Designing a minibinder for a VOC family protein

The target is a VOC family protein from Alphaproteobacteria, and the sequence used here may be a single domain of it. The site spans several strands, a loop and part of a helix, with a mix of hydrophobic, polar and acidic side chains.

Target sequence: MIVPNLAVADLPRAVAFWCDVLGFSVQFVVGPDATMQDGPEGGVFASLEKGGQQIMLQTAESLGAELPEAVAGSAPRGTLYLRGWDPDPVLGRLPAEHLVKPPFRQWYGMREAYIRDPDGHILCLGVADGPAPE

The starting design is a helical minibinder of 68 residues: SRRRREALERAYQEFAAGFKREAAKLGKKKSQLTKAEQKEIHNKLMENFKDEGTRRFLAKQLLTVINQ

Predicted starting complex, target first:
């Protein structure tokens, strides 16, 4: 199992996006002393889940204290492919500035769209769109 | 370093054993704990670890610990 740990500037903002726009649920949030708390305000780390899929969000300040290289200088690179995620309901909740590439059909039979979260992480939302090509 | 790695492994085993003990006090396996019970046990056990780096490491391991 691979679990992404994404650096974020503002934990409440990132949690709101991943939950309200992408439909994840918060499993737990911890504060600076690593104790669990009830909401994301003042938190430094959150574990989120949807349909057995987990991601983690960590403030850049907290992650940088452990591993400065993980938060050095650059915009995030690479994409996360969210397989089984229909773009249409997500785009209905997505602020327009977060859309990178509107829905299209890939040659391998997926309907895809690209979006950006508040911290610059690029996500591909992909769902099967009929039979795969032979 | 080796000393740091060994200290984190020991902390992980103590944390995992602690969760098992606290779940057993409730008559439950770790996987049967509610989110409220997980929060209470997690915060109780964190009192045993003073190092901030160790605490953050253990928090990231929480789901692994409760599903073993």
């Amino acid at each position: 199992m691979i679990v992404p740990n994404l650096a974020v500037a503002d934990l409440p903002r990132a949690v709101a996006f991943w939950c309200d726009v992408l439909g994840f649920s918060v499993q737990f949030v911890v504060g600076p002393d690593a104790t669990m708390q009830d909401g994301p305000e003042g938190g430094v780390f959150a574990s989120l889940e949807k349909g057995g899929q987990q991601i983690m969000l960590q403030t850049a300040e907290s992650l940088g204290a452990e591993l400065p290289e993980a938060v050095a200088g650059s915009a995030p690179r690479g994409t996360l492919y969210l397989r089984g995620w229909d773009p249409d309901p997500v785009l209905g909740r997505l602020p327009a500035e977060h859309l990178v590439k509107p829905p299209f059909r890939q040659w391998y039979g997926m309907r895809e769209a690209y979006i950006r979260d508040p911290d610059g992480h690029i996500l591909c939302l992909g769902v099967a769109d009929g039979p795969a090509p032979e | 370093s080796r000393r740091r790695r060994e200290a984190l492994e020991r902390a992980y085993q103590e944390f995992a054993a602690g969760f098992k003990r606290e779940a057993a006090k409730l008559g439950k396996k770790k996987s049967q704990l509610t989110k409220a019970e997980q929060k209470e046990i997690h915060n109780k056990l964190m009192e045993n670890f003073k190092d901030e780096g160790t605490r953050r490491f253990l928090a990231k391991q929480l789901l692994t610990v409760i599903n073993q």

The structures and the effect of every mutation are computed, not measured. Each candidate is made from the running best and compared with it. At first that is the starting design, which has no reliable placement on the target.

1. Q: What does K60S do in the binder's third helix, where the lysine has no assignable contacts? A: It is predicted to impair binding. The binder remains unplaced, so contacts cannot explain the decline, and K60 stays.

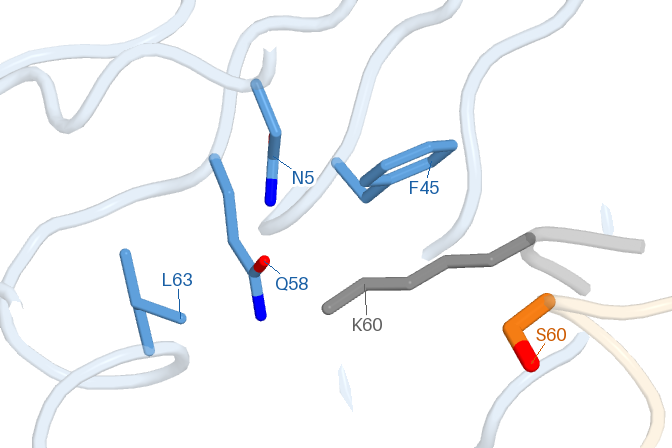
K60S with target N5, F45, Q58 and L63, showing the old side chain in gray, the new one in orange and the target's residues in blue. Dashes in these pictures mark polar contacts in a single prediction; the description keeps to bonds found in a majority of the models.

2. Q: Binder R56, on the same helix, also has no defined partner. What comes of R56K? A: Predicted affinity is about the same. The lysine keeps the positive charge and only grazes target P32, A34, S62 and E66. It is not adopted.

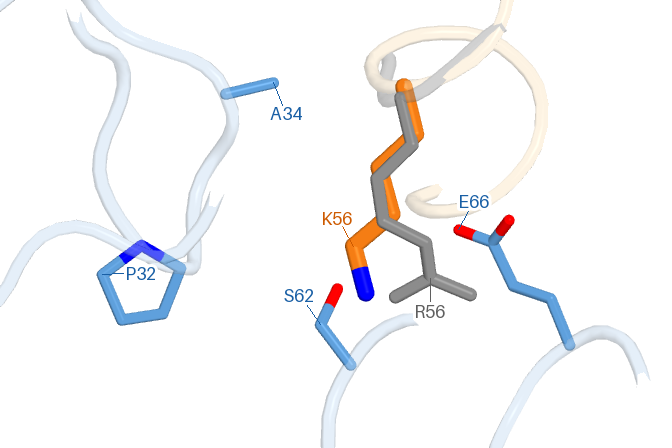
R56K with target P32, A34, S62 and E66.

3. Q: How do K39V and H42N fare, replacing two second-helix residues whose contacts are unknown? A: The predicted effect is negative, and both are dropped. The candidate has no dependable pose, and the two effects cannot be separated.

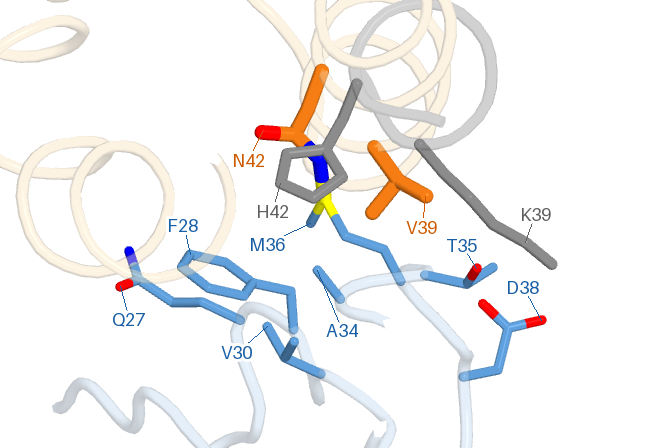
K39V and H42N with target Q27, F28, V30, A34, T35, M36 and D38.

4. Q: What if K60F puts an aromatic ring in place of the unplaced lysine? A: Predicted binding hardly changes, so the running best stands. Phenylalanine may be tolerated better than serine because it preserves nonpolar bulk, but there is no firm pose to check this against.

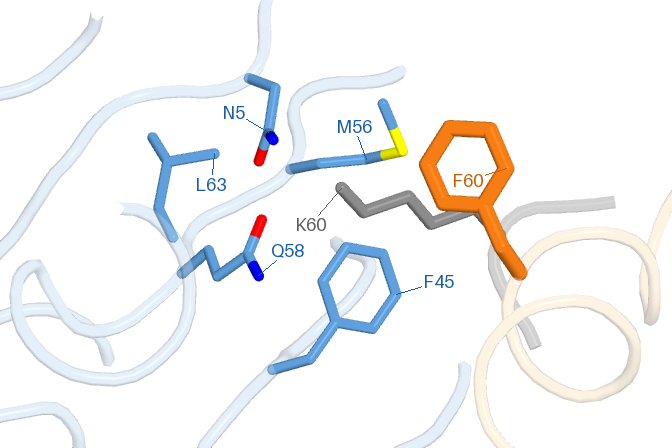
K60F with target N5, F45, M56, Q58 and L63.

5. Q: K29E in a binder loop, K35R in the second helix and E52K in the third all replace residues without established contacts. What is their joint effect? A: It is roughly neutral in the prediction, despite two charge reversals. Placement stays uncertain, and none is kept.

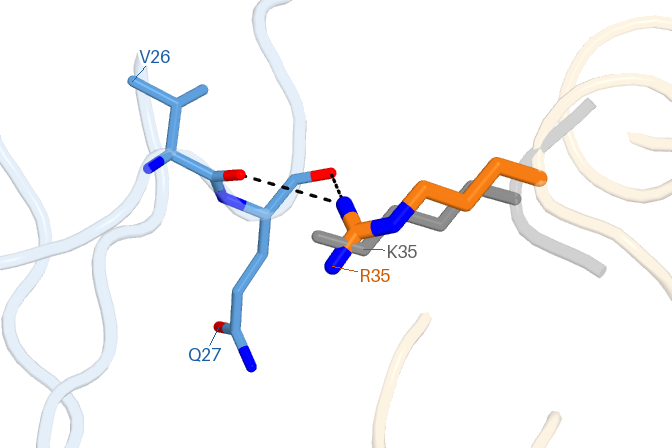
K35R with target V26 and Q27.

6. Q: What about R55L with L62I, at third-helix positions whose partners are likewise undefined? A: Predicted affinity falls. No trustworthy interface emerges to explain why, and the starting design remains the running best.

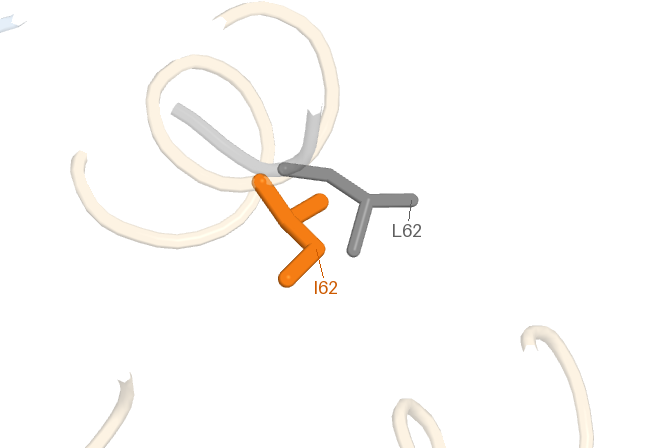
L62I, with the old binder laid onto the new pose and no target residue close enough to draw.

7. Q: Binder H42 and M46 lie a turn apart on the second helix, with no known contacts. What happens with H42Y and M46L? A: The pair is predicted to improve binding and gives a new running best, which has a defined pose. Y42 rests against target V30, T35 and M36 and hydrogen bonds to the backbone of A34, while L46 also meets A34. Together they probably give the helix a face that fits the target's loop, though neither can be credited alone.

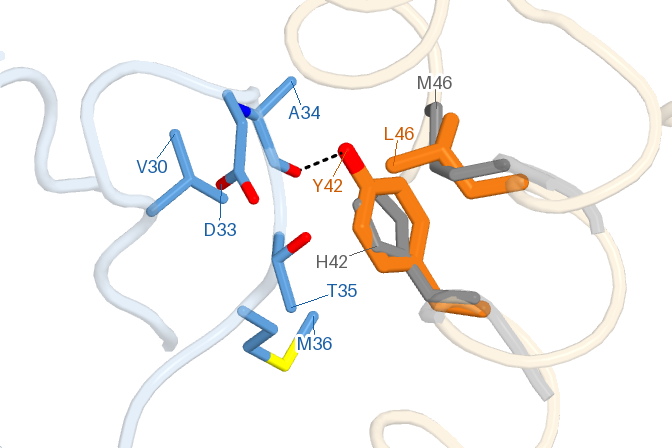
H42Y and M46L with target V30, D33, A34, T35 and M36.

8. Q: Binder S31, in a loop, has no lasting contact, Y42 holds the target's loop, and E52 brushes target P32. How does a candidate with S31G, Y42F and E52K compare? A: Its predicted affinity falls, and it is set aside. The pose becomes uncertain again. Phenylalanine lacks the hydroxyl that can bond to the target's A34 backbone, a plausible cause, although the other mutations may contribute.

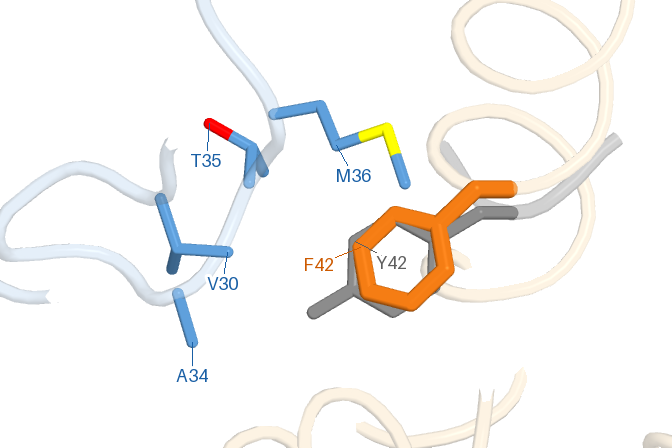
Y42F with target V30, A34, T35 and M36.

9. Q: What follows from K35W, N43F and K60H? Binder K35 hydrogen bonds to the backbone of target V26, and N43 to that of M36, which it also lies against. K60 leans on target F45, hydrogen bonds to Q58 and forms a salt bridge with E66. A: The predicted effect is strongly negative, and the running best is unchanged. The defined pose disappears, perhaps because rings cannot reproduce the reach and hydrogen bonding of the side chains they replace.

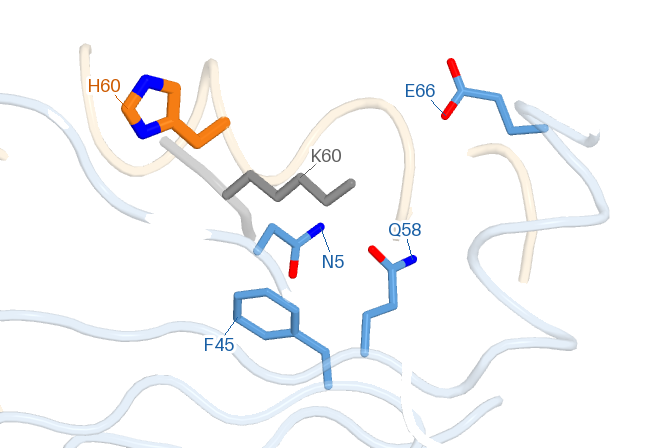
K60H with target N5, F45, Q58 and E66.

10. Q: Binder R56 now skims target P32, A34, S62 and A65. What does R56M do? A: Predicted affinity rises sharply, and the mutation is carried forward. The methionine settles against target V30 and F45, while binder A59 loses its contact with V30. A flexible, uncharged chain seems to suit this hydrophobic patch much better than arginine or lysine.

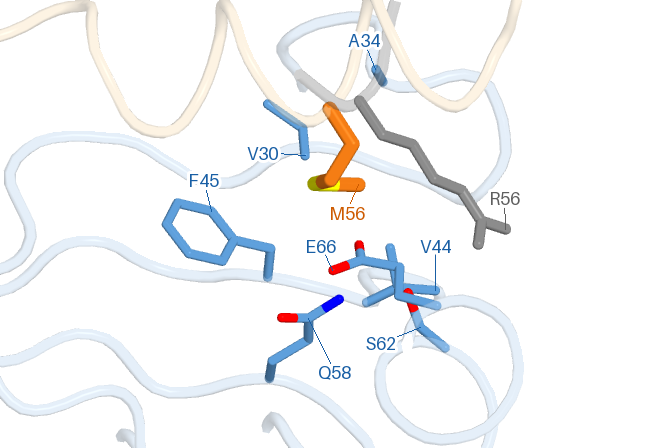
R56M with target V30, A34, V44, F45, Q58, S62 and E66.

11. Q: Binder L62 sits against target F28. Does L62M make a difference? A: Predicted binding is essentially level, so leucine stays. Methionine meets the same ring and gains no new partner, which suggests an even exchange of hydrophobic chains.

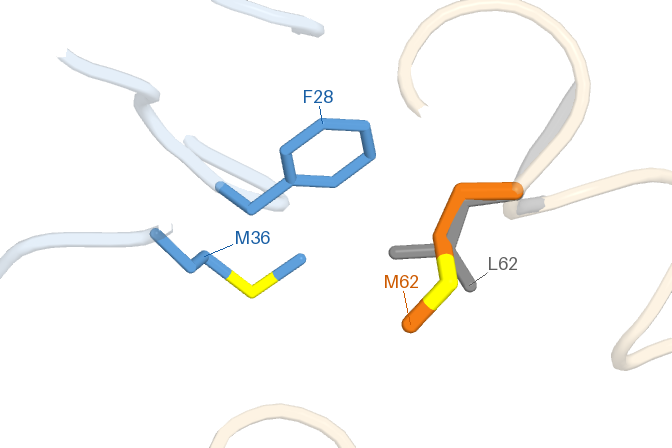
L62M with target F28 and M36.

12. Q: In the running best, K35 hydrogen bonds to target Q27, and K60 engages F45, Q58 and E66. What is the result of K35N with K60I? A: They are predicted to impair binding severely and are discarded. N35 makes no consistent contact. I60 touches the target's F45 and M56, but the hydrogen bond and salt bridge are gone. Hydrophobic contact probably cannot make up for these polar links, though the loss at position 35 may also count.

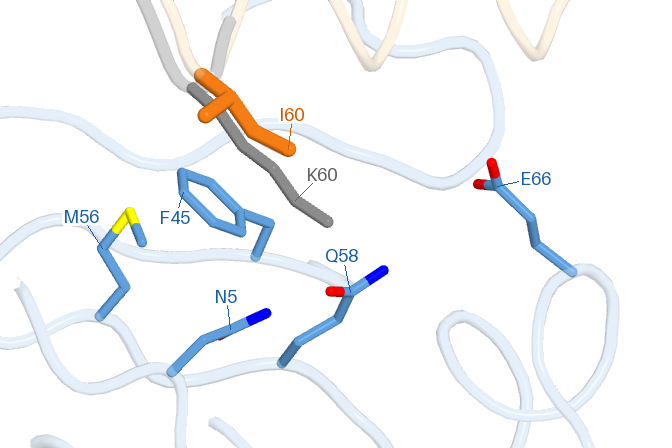
K60I with target N5, F45, M56, Q58 and E66.

13. Q: Binder E52 makes only glancing contact with target P32. How does E52L fare? A: The predicted effect is positive, and L52 joins the running best. It lies against target D33, while binder L46 gains contact with T35 and binder M56 with A34. Removing a negative charge near an aspartate may help. Neither candidate containing E52K gains predicted affinity, however, so leucine's close packing may matter too.

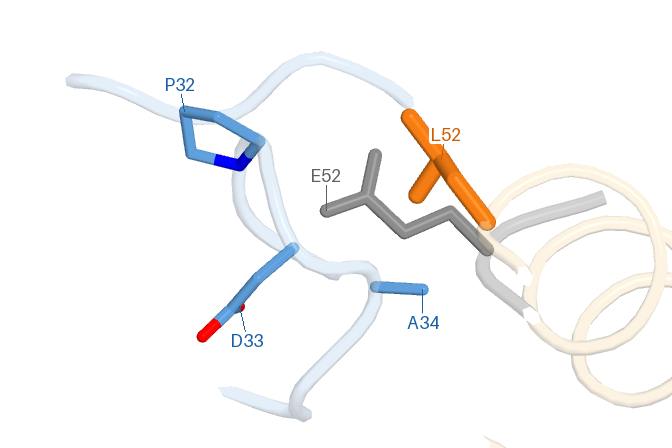
E52L with target P32, D33 and A34.

14. Q: Binder R55 hydrogen bonds to the backbone of target D33 and rests on A34. What happens with R55S? A: Predicted affinity falls, so arginine is retained. Serine loses the hydrogen bond and scarcely reaches A34, apparently being too short to span the gap to the loop.

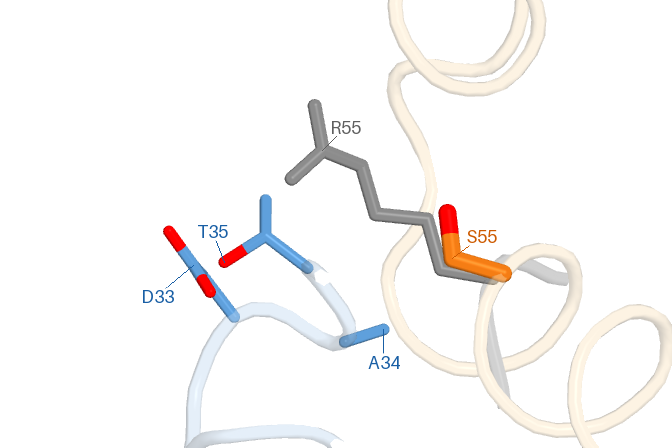
R55S with target D33, A34 and T35.

15. Q: What do K35S, M56W and K60S do together? Binder K35 now only brushes target V26 and Q27, binder M56 covers V30, A34 and F45, and K60 still engages F45, Q58 and E66. A: Predicted affinity falls steeply, and none is kept. Neither serine holds a contact. W56 touches target V30, A34, V44 and F45, but binder Y42 loses V30. The large ring may crowd the interface, and losing the polar links of K60 is another likely cost.

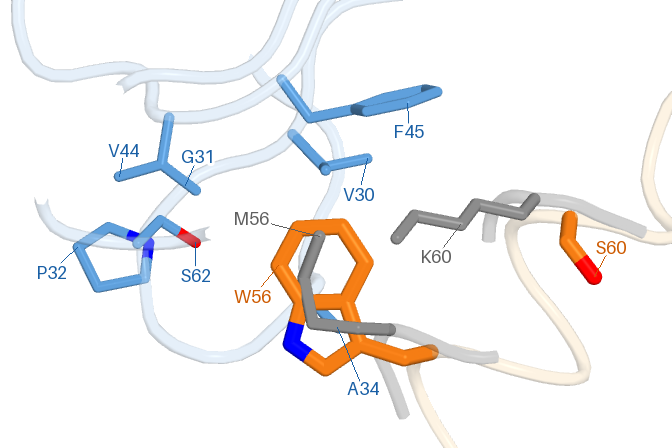
M56W and K60S with target V30, G31, P32, A34, V44, F45 and S62.

16. Q: Binder K39 runs along target M36 and Q37 and forms a salt bridge with D38. What if K39T accompanies M56W, which again replaces the methionine on target V30, A34 and F45? A: This candidate is predicted to impair binding greatly and is dropped. It has no reliable pose. Both candidates with tryptophan here fare badly, hinting at a size limit, but each also removes a salt-bridging lysine.

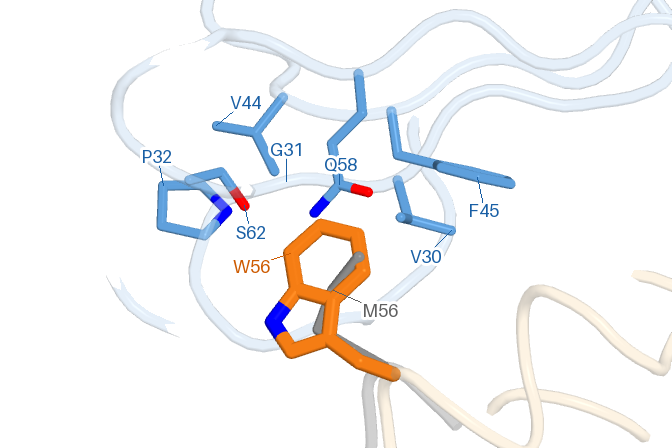
M56W with target V30, G31, P32, V44, F45, Q58 and S62.

17. Q: Binder R5 in the first helix and G53 in the third have no stable target contacts, while L62 meets target F28. What comes of R5E, G53R and L62F? A: The combination is predicted to improve binding and becomes the running best. F62 spans target F28 and M36, while E5 and R53 find no regular partner. Elsewhere, binder N43 gains contact with T35 and Y42 loses V30. The broader ring at position 62 is a plausible contributor, but no candidate tests it alone.

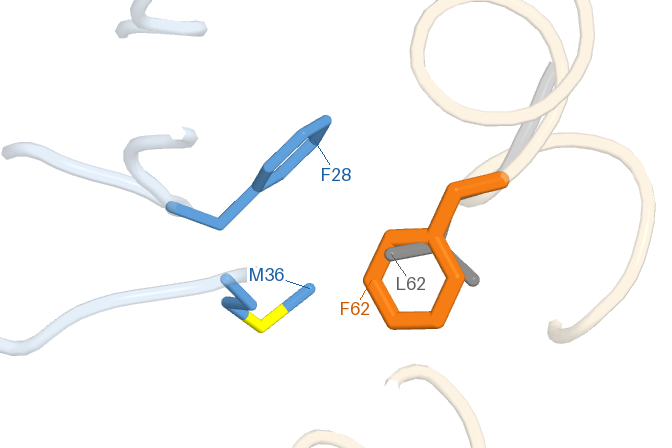
L62F with target F28 and M36.

18. Q: With binder K39 still touching target M36 and Q37 and paired with D38, what does K39L do? A: The predicted effect is negative, and lysine stays. Leucine retains only the M36 contact. Binder K35 gains a hydrogen bond to the backbone of target Q27, while binder L63 loses contact with that residue. Position 39 appears to need lysine's length and charge as well as its nonpolar stem.

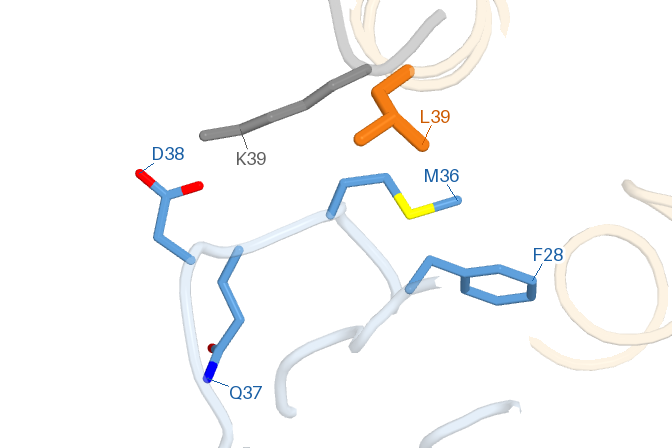
K39L with target F28, M36, Q37 and D38.

The overall best is candidate 17, which carries R5E, H42Y, M46L, E52L, G53R, R56M and L62F. Its predicted binding is far better than the starting design's, and its interface is modelled with confidence.

Final sequence: SRRREEALERAYQEFAAGFKREAAKLGKKKSQLTKAEQKEIYNKLLENFKDLRTRMFLAKQFLTVINQ

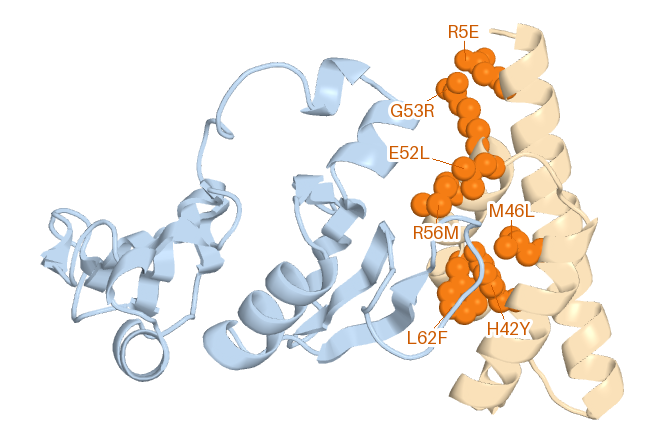
The final complex, with the target in pale blue, the binder in pale orange and side chains that differ from the start as orange spheres.

The predictions favor a binder whose second and third helices grip the target's loop from D33 to D38. Binder Y42, N43 and R55 hydrogen bond to the loop's backbone at A34, M36 and D33 respectively, so these positions call for polar groups with suitable reach. Leucines at binder positions 46 and 52 pack against the same loop.

On the neighboring strands, the predictions favor hydrophobic side chains. The clearest case is methionine at binder position 56, against target V30 and F45. Binder F62 covers target F28 and M36, and binder L63 meets Q27 and F28. Two binder lysines combine packing with charge pairing, K39 with target D38 and K60 with target E66.

The changes to avoid, on these predictions, are removing either lysine, shortening R55, and restoring a positive charge at position 56 or glutamate at 52. Tryptophan at 56, phenylalanine at 43 and loss of the Y42 hydroxyl also look unfavorable, although each is seen only alongside other mutations.